User: The target is a cyclic nucleotide-binding domain-containing protein from Chloroflexota: MLITVELVMLLKTVSIFAETPEDLLAEVAGLLEEEDVAAGTPIIRKGEHGDCMYIIASGEVRVHDGEHTITYLGERDVVGEMALLDAEPRNADVTASQDSVLLKLNQEAFYELLSRHPEVTRGILKVLARRLRAMTQHAD

The starting antibody Fv, numbered sequentially along each chain: VH: QVQLQQPGTDLVKPGASVKLSCKASGYFFSFHFIHWVKQRPGQGLEWIGNIRPLDDKINQNEKFKNKATLTVDKSSSTAYMHLSSLTSEDSAVYYCAIRYSGNNYWGQGTTLTVSS VL: DIVMTQSQKFMSTSVGDRVSVTCKASQNIGSNLAWYQQKPGQSPKALIYSASNRLSGVPDRFTGSGSGTDFTLTISDVQSEDLTEYFCEQGGFSSVTFGGGTKLEIK

A model of the two together, with the target as the first chain:
Amino acid sequence: MLITVELVMLLKTVSIFAETPEDLLAEVAGLLEEEDVAAGTPIIRKGEHGDCMYIIASGEVRVHDGEHTITYLGERDVVGEMALLDAEPRNADVTASQDSVLLKLNQEAFYELLSRHPEVTRGILKVLARRLRAMTQHAD
Amino acid sequence: QVQLQQPGTDLVKPGASVKLSCKASGYFFSFHFIHWVKQRPGQGLEWIGNIRPLDDKINQNEKFKNKATLTVDKSSSTAYMHLSSLTSEDSAVYYCAIRYSGNNYWGQGTTLTVSS
Amino acid sequence: DIVMTQSQKFMSTSVGDRVSVTCKASQNIGSNLAWYQQKPGQSPKALIYSASNRLSGVPDRFTGSGSGTDFTLTISDVQSEDLTEYFCEQGGFSSVTFGGGTKLEIK
Repeated sequence: MLITVELVMLLKTVSIFAETPEDLLAEVAGLLEEEDVAAGTPIIRKGEHGDCMYIIASGEVRVHDGEHTITYLGERDVVGEMALLDAEPRNADVTASQDSVLLKLNQEAFYELLSRHPEVTRGILKVLARRLRAMTQHAD
Repeated sequence: QVQLQQPGTDLVKPGASVKLSCKASGYFFSFHFIHWVKQRPGQGLEWIGNIRPLDDKINQNEKFKNKATLTVDKSSSTAYMHLSSLTSEDSAVYYCAIRYSGNNYWGQGTTLTVSS
Repeated sequence: DIVMTQSQKFMSTSVGDRVSVTCKASQNIGSNLAWYQQKPGQSPKALIYSASNRLSGVPDRFTGSGSGTDFTLTISDVQSEDLTEYFCEQGGFSSVTFGGGTKLEIK
């Protein structure tokens, strides 16, 4: 797949990649798999073991628990970010509410990239440390 | 701000070809299908097809497969529709359109007149 | 192919009235339906997406409803600027179809 400036720009909006060097975002972009999903298509089912993250490149998805809508996510939003880091059961259903283009990042392929580029891992750890520090300041 | 810019008019002779343009701005050009729609005077809307710039994936109304060719230039964020073997039945307003964030955005349309 | 039918080509109404424009799909399309307004000499303007979601800047008097095969655009308290043409549209990746249109006219 040709890497485009737009794929890298989209990855820069993903919070866990905020501290990832831009040249290494091109490597991450090479792992993305395009998926076309029609409106109404289930993407994530609550309780299933998740091993991938999705970026919404175009369209809209509904995050829900059964028939109860929790929220809608659109372009540049991310679903399943934590599944890249820790494979746990999905905590909500996600269904395409509009025809959508999803960019899928598989955990296994991502970990193989991390093993070759520890700079990406350090960037992610920096983001997580910042999040933890922010939570500690509000708690005390 | 999402914008689709189209030239206002084009006048061509029967039997010729024309290349209509649609310049996009305000969104990530690669990820959204750009649709082309025909409207003859006093008539309804007729979908021609679409193209996704990321991979040049095309979906096209069978009626137009031998009439219209869809392309994109990613470096200029511009979509093109090439219409061949023009007849008076090709005289119409041609719109480009996208769906973005649940919204539909339309160009102002190009009025094509095929006349001797 | 999915055929979108607007059975009423013309409808008469008065300013202040409530009017309903209908659209029927030839097969179940869930809520994947949009409504457009088109004034003479202008490009179509989207009003409703996903059957019932009003776009930003569209007056509250425009309401979309329905799912499956039967859809309705309702205009409450009709204004003079609303006396124009309305189209439904079903759109997917592989094909898009429009209804034939319904023109609202002064009674």

Advisor: All structures and binding changes here are computed predictions, not observations.

User: Does VH Phe28His enhance binding?

Advisor: No, predicted binding falls sharply. In CDR-H1, Phe28 rests against the target's Glu6, Met9, Leu10 and Arg76, while the histidine design has no reliable pose. This partly greasy patch probably disfavors a polar ring.

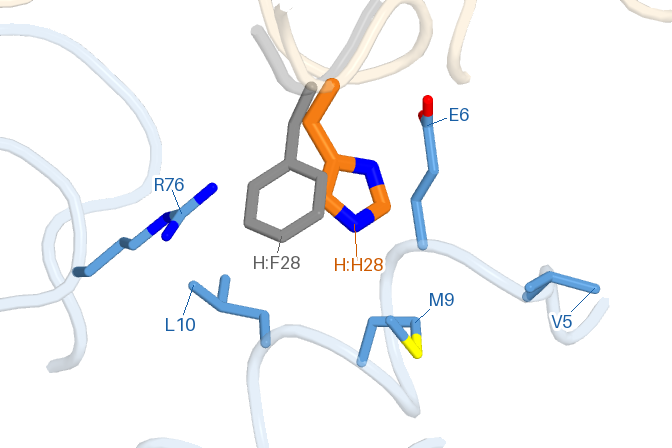
VH Phe28His overlaid on the incumbent's pose, with the old side chain gray, the new orange, and target residues including Glu6, Met9 and Leu10 blue. Here and below, any dashes link polar atoms that lie close in one sampled model; the text follows the consensus of the predictions, so the two can differ.

User: Characterise the binding outcome of VH Phe29Asn.

Advisor: Impaired binding is predicted, with an uncertain pose. Phe29 bonds to target Glu6 only through its backbone, so its ring may help by shaping the loop.

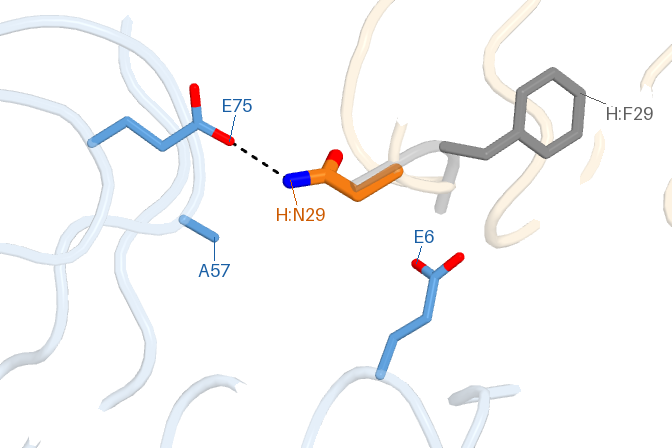
VH Phe29Asn with target Glu6, Ala57 and Glu75.

User: What would you expect from VH Gly102Arg with VL Phe93Trp?

Advisor: Expect stronger binding, making this the incumbent. In CDR-H3, Arg102 forms a salt bridge to target Glu60, where glycine had no steady contact. In CDR-L3, Trp93 keeps phenylalanine's contacts with target Asp36, Asp99, Ser100 and Val101. Either swap could be responsible.

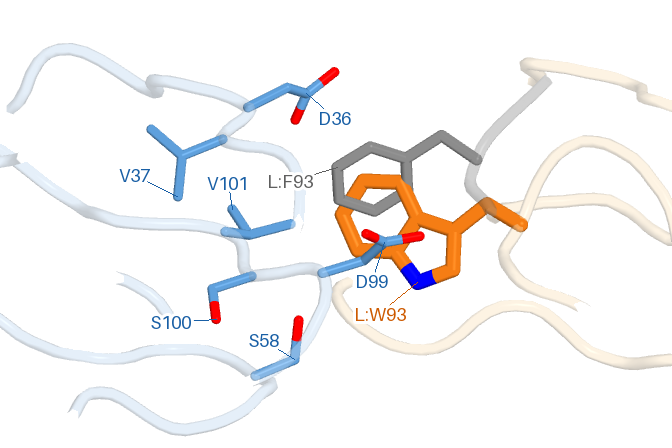
VL Phe93Trp with target Asp36, Asp99, Ser100 and Val101.

User: I'm worried VH Ser30His might wreck binding. Should I be?

Advisor: No, it is predicted to enhance it, and is carried forward. Histidine keeps serine's backbone and side-chain hydrogen bonds to target Glu6 and adds packing against Ile3 and Glu6 on the same helix. VH Lys74 also gains a backbone bond to target Met1.

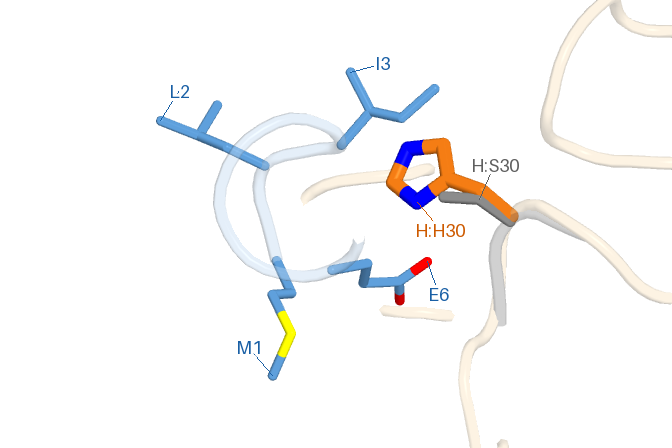
VH Ser30His with target Met1, Ile3 and Glu6.

User: Does VH Leu54Arg with VL Asn53Arg enhance binding?

Advisor: Yes, predicted binding improves, and both swaps stay. In CDR-H2, leucine merely leaned on target Glu34, whereas Arg54 forms salt bridges with Glu34 and Asp36 and touches Ile3. In CDR-L2, Arg53 reaches target Glu60 and Tyr72, where asparagine had no stable partner. Positive charge plausibly suits these acidic surfaces.

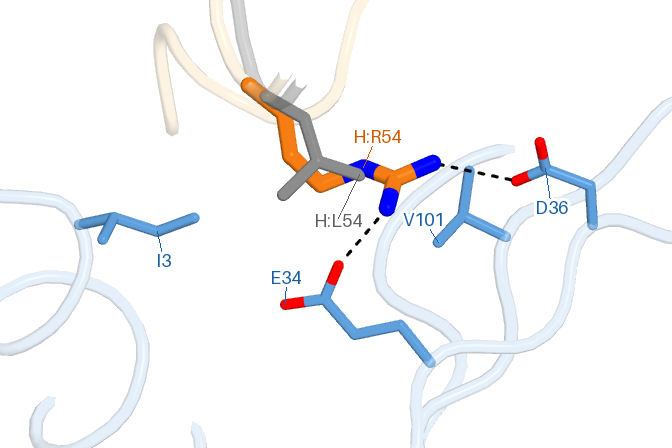
VH Leu54Arg with target Ile3, Glu34 and Asp36.

User: Characterise VH Arg54Leu with VL Asn32Ser and Gly92Asp.

Advisor: Predicted binding is roughly unchanged, so the incumbent stands. Leu54 gives up both salt bridges, Ser32 loses a faint contact with target Gln98, and Asp92 brings a like charge near target Asp99. The contacts don't explain this tolerance, but it suggests Arg54's bridges are dispensable.

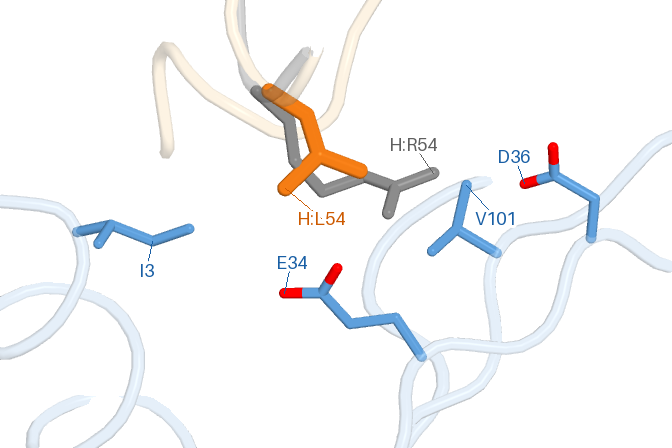
VH Arg54Leu with target Ile3, Glu34 and Asp36.

User: What would you expect from VH His30Trp?

Advisor: Expect weaker binding. Tryptophan retains only the packing against target Ile3. Histidine's hydrogen bonds to Glu6 disappear, as does that of VH Phe29, suggesting the larger ring displaces the loop.

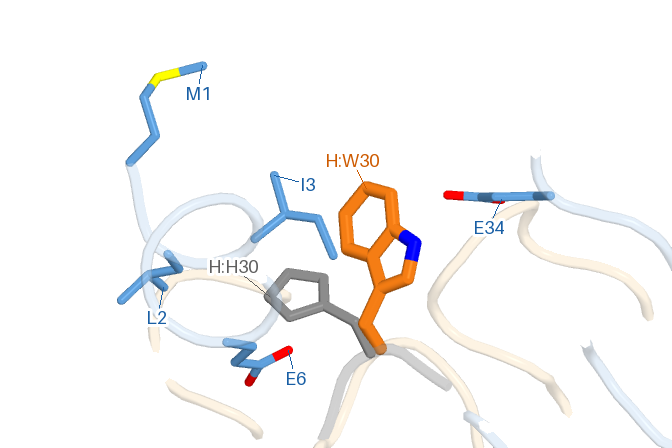
VH His30Trp with target Leu2, Ile3 and Glu6.

User: Should I worry about VH Phe28Thr with VH His30Ser?

Advisor: Yes, binding is predicted to worsen greatly, and no dependable pose emerges. Both side chains shrink where they covered the target's first helix. Serine served at 30 earlier, so the small, polar Thr28 is the likelier culprit, though it isn't tested alone.

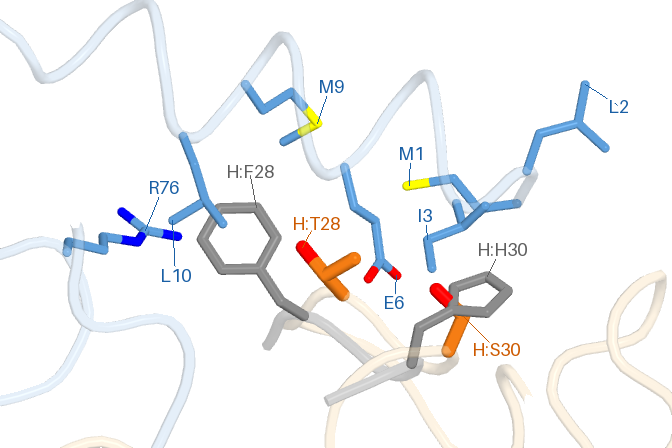
VH Phe28Thr and His30Ser overlaid on the incumbent's pose, with target Ile3, Glu6 and Leu10.

User: Does VH His30Ile enhance binding?

Advisor: No, it reduces predicted binding. Isoleucine still lies against target Ile3 and Glu6, but the hydrogen bonds to Glu6 from VH positions 29 and 30 vanish. As with tryptophan, packing apparently cannot replace them.

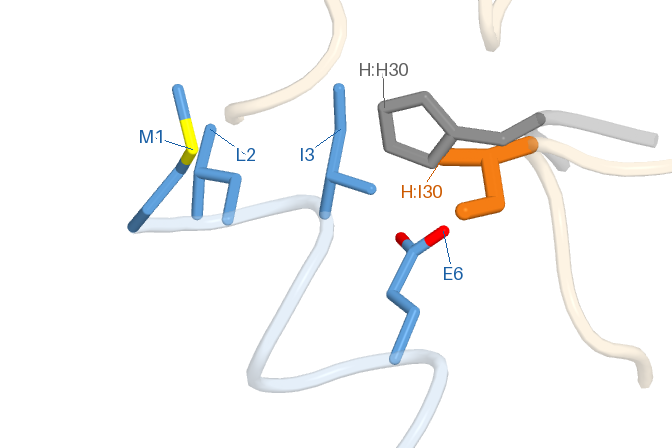
VH His30Ile with target Ile3 and Glu6.

User: Characterise VH Phe28Leu.

Advisor: Improved binding is predicted, giving a new incumbent. Leucine keeps target Glu6, Leu10 and Arg76 and trades Met9 for Ala57, while VH Phe31 gains contact with target Glu34. Given the histidine and threonine designs, this site seems to want a hydrophobic side chain, not necessarily a ring.

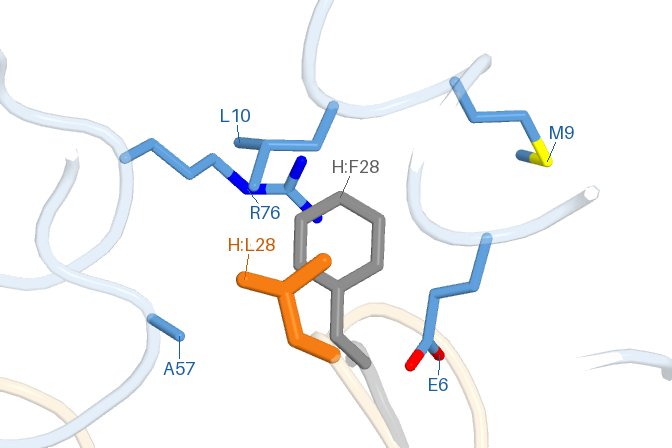
VH Phe28Leu with target Met9, Leu10, Ala57 and Arg76.

User: What would you expect from VH Tyr27Arg with VH Phe31Leu?

Advisor: Expect much weaker binding, with no trustworthy pose. Tyr27 only grazes target Glu6 and Arg76, but Phe31 nestles among Ile3, Leu7, Glu34, Ala57, Val101 and Leu103. Leucine may underfill that largely hydrophobic pocket, though Arg27 could also be at fault.

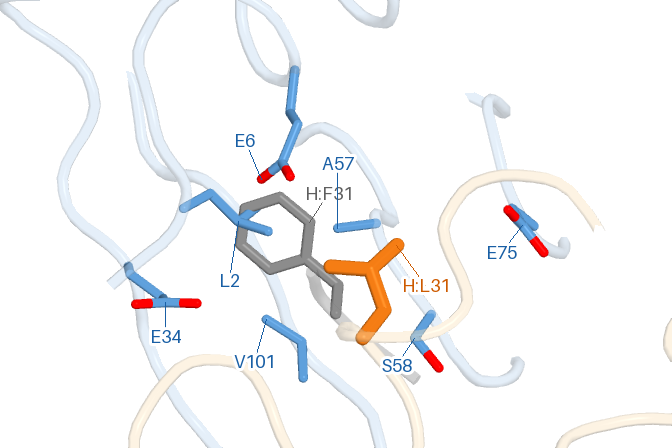
VH Phe31Leu with target Glu34, Ala57 and Val101.

User: Might VL Tyr49Arg wreck binding?

Advisor: No, predicted binding stays about level, and the swap isn't kept. This framework position gives up tyrosine's hydrogen bond and packing with target Glu60 to lie against Gln98, forming no salt bridge.

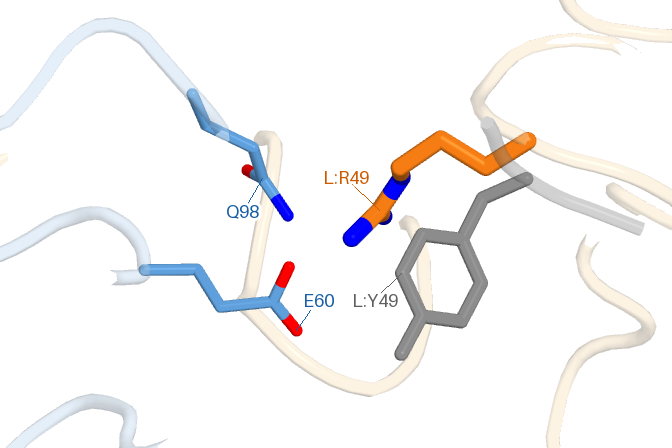
VL Tyr49Arg with target Glu60 and Gln98.

User: Do VH Phe31Tyr, VH Ser101Arg and VL Tyr49Asn together enhance binding?

Advisor: No, predicted binding drops steeply. Tyr31 keeps the pocket contacts and bonds to target Glu34, but brings a hydroxyl into greasy surroundings. Arg101, like serine, bonds to target Glu75, yet sits near the like-charged Arg76. Asn49 loses target Glu60. Any of these could contribute.

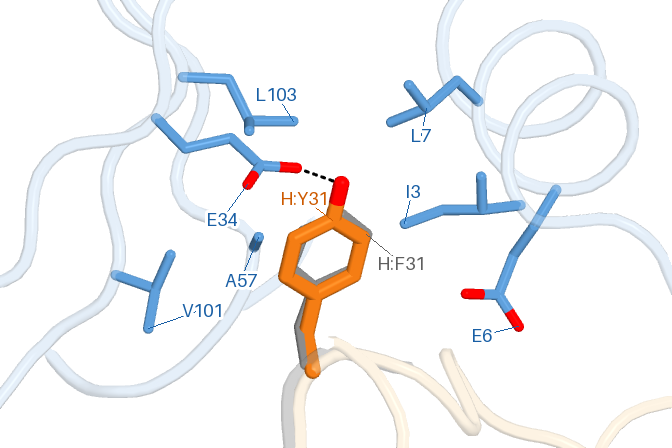
VH Phe31Tyr with target Leu7, Glu34, Val101 and Leu103.

User: Characterise VH Ser101Ala.

Advisor: Essentially unchanged binding is predicted, so serine stays. Alanine loses the hydrogen bonds to target Glu75 and touches Glu60 instead. VH Leu28 gains a backbone bond to Glu75, perhaps compensating.

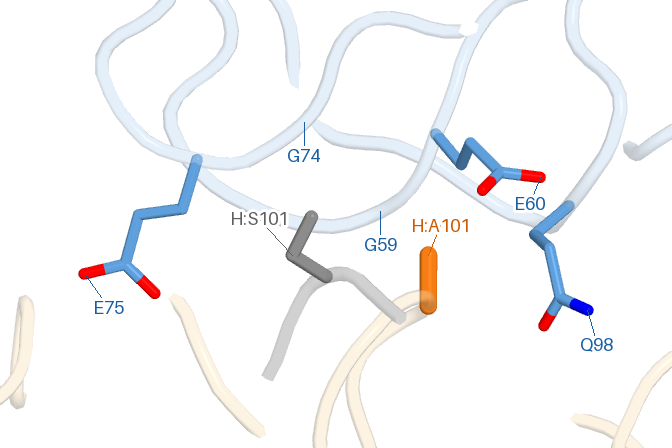
VH Ser101Ala with target Glu60 and Glu75.

User: What would you expect from VH Phe29Leu, Ser101Ile and Arg102Ile together?

Advisor: Expect weaker binding. Leu29 loses its backbone bond to target Glu6, and VH His30 loses its bonds to Met1 and Glu6. Ile101 exchanges the Glu75 bonds for packing on target Gly59, Glu60 and Gln98, while Ile102 drops arginine's already faint contacts. The loosened hold on Glu6 is a plausible cause.

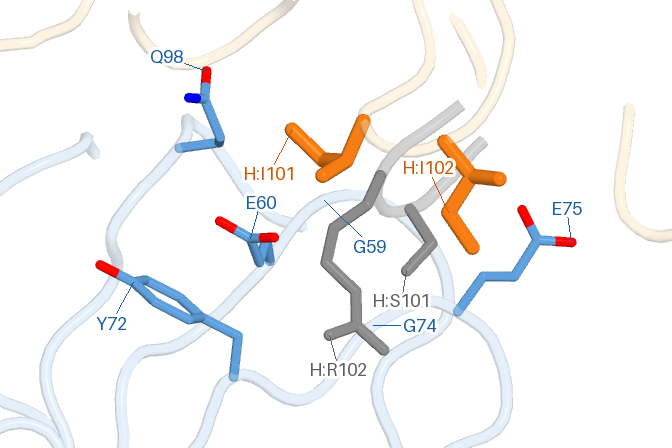
VH Ser101Ile and Arg102Ile with target Glu60, Glu75 and Gln98.

User: Should I worry about VH Tyr100Asp, VH Ser101Gly and VL Tyr49Arg together?

Advisor: No, binding is predicted to improve, and all three stay. Positions 100 and 101 leave target Glu75: Asp100 bonds to the backbone of Gly59, and Gly101's backbone to Gln98. Arg49 now forms a salt bridge with target Glu60, and VH Arg102 gains contacts with Gly74 and Glu75. Since Tyr49Arg alone was neutral, the gain probably involves a resettled CDR-H3.

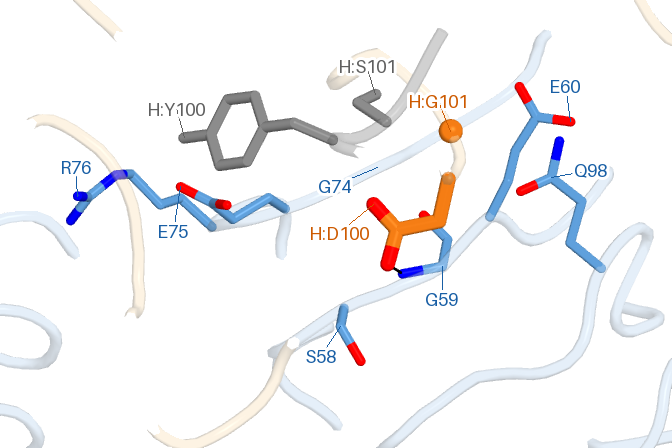
VH Ser101Gly and Tyr100Asp with target Gly59, Glu75 and Gln98.

User: Which design is best overall?

Advisor: That one, with a confidently modelled interface and far stronger predicted binding than the start. It carries VH Leu28, His30, Arg54, Asp100, Gly101 and Arg102, and VL Arg49, Arg53 and Trp93: VH: QVQLQQPGTDLVKPGASVKLSCKASGYLFHFHFIHWVKQRPGQGLEWIGNIRPRDDKINQNEKFKNKATLTVDKSSSTAYMHLSSLTSEDSAVYYCAIRDGRNNYWGQGTTLTVSS VL: DIVMTQSQKFMSTSVGDRVSVTCKASQNIGSNLAWYQQKPGQSPKALIRSASRRLSGVPDRFTGSGSGTDFTLTISDVQSEDLTEYFCEQGGWSSVTFGGGTKLEIK

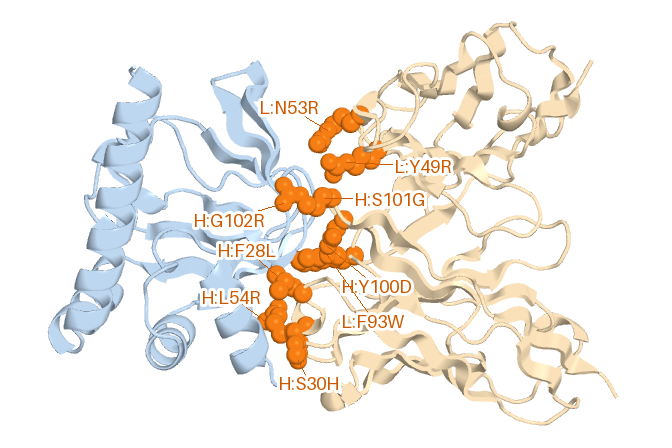
The final complex, target pale blue and binder pale orange, with side chains that differ from the start as orange spheres.

User: What does this target want from a binder?

Advisor: The predictions favor a close fit of CDR-H1 to the target's first helix and adjoining pocket. That means hydrophobic leucine at VH 28, phenylalanine at 29 and 31, and histidine at 30, which both packs and hydrogen-bonds to target Glu6.

Around that core they favor arginines facing acids: VH 52 and 54 at target Asp36 and Glu34, VH 102 at Asp77, and VL 49 and 53 at Glu60. These are not individually proven, and Arg54 appears replaceable. An aromatic residue at VL 93 covers target Asp99 to Val101, while VH Asp100 and Gly101 bond to the loops at Gly59 and Gln98.

They disfavor polar residues at VH 28 or 29 and tryptophan or isoleucine at 30. Replacing VH Phe31 or enlarging VH 101 also looks risky, though that evidence comes only from combined swaps.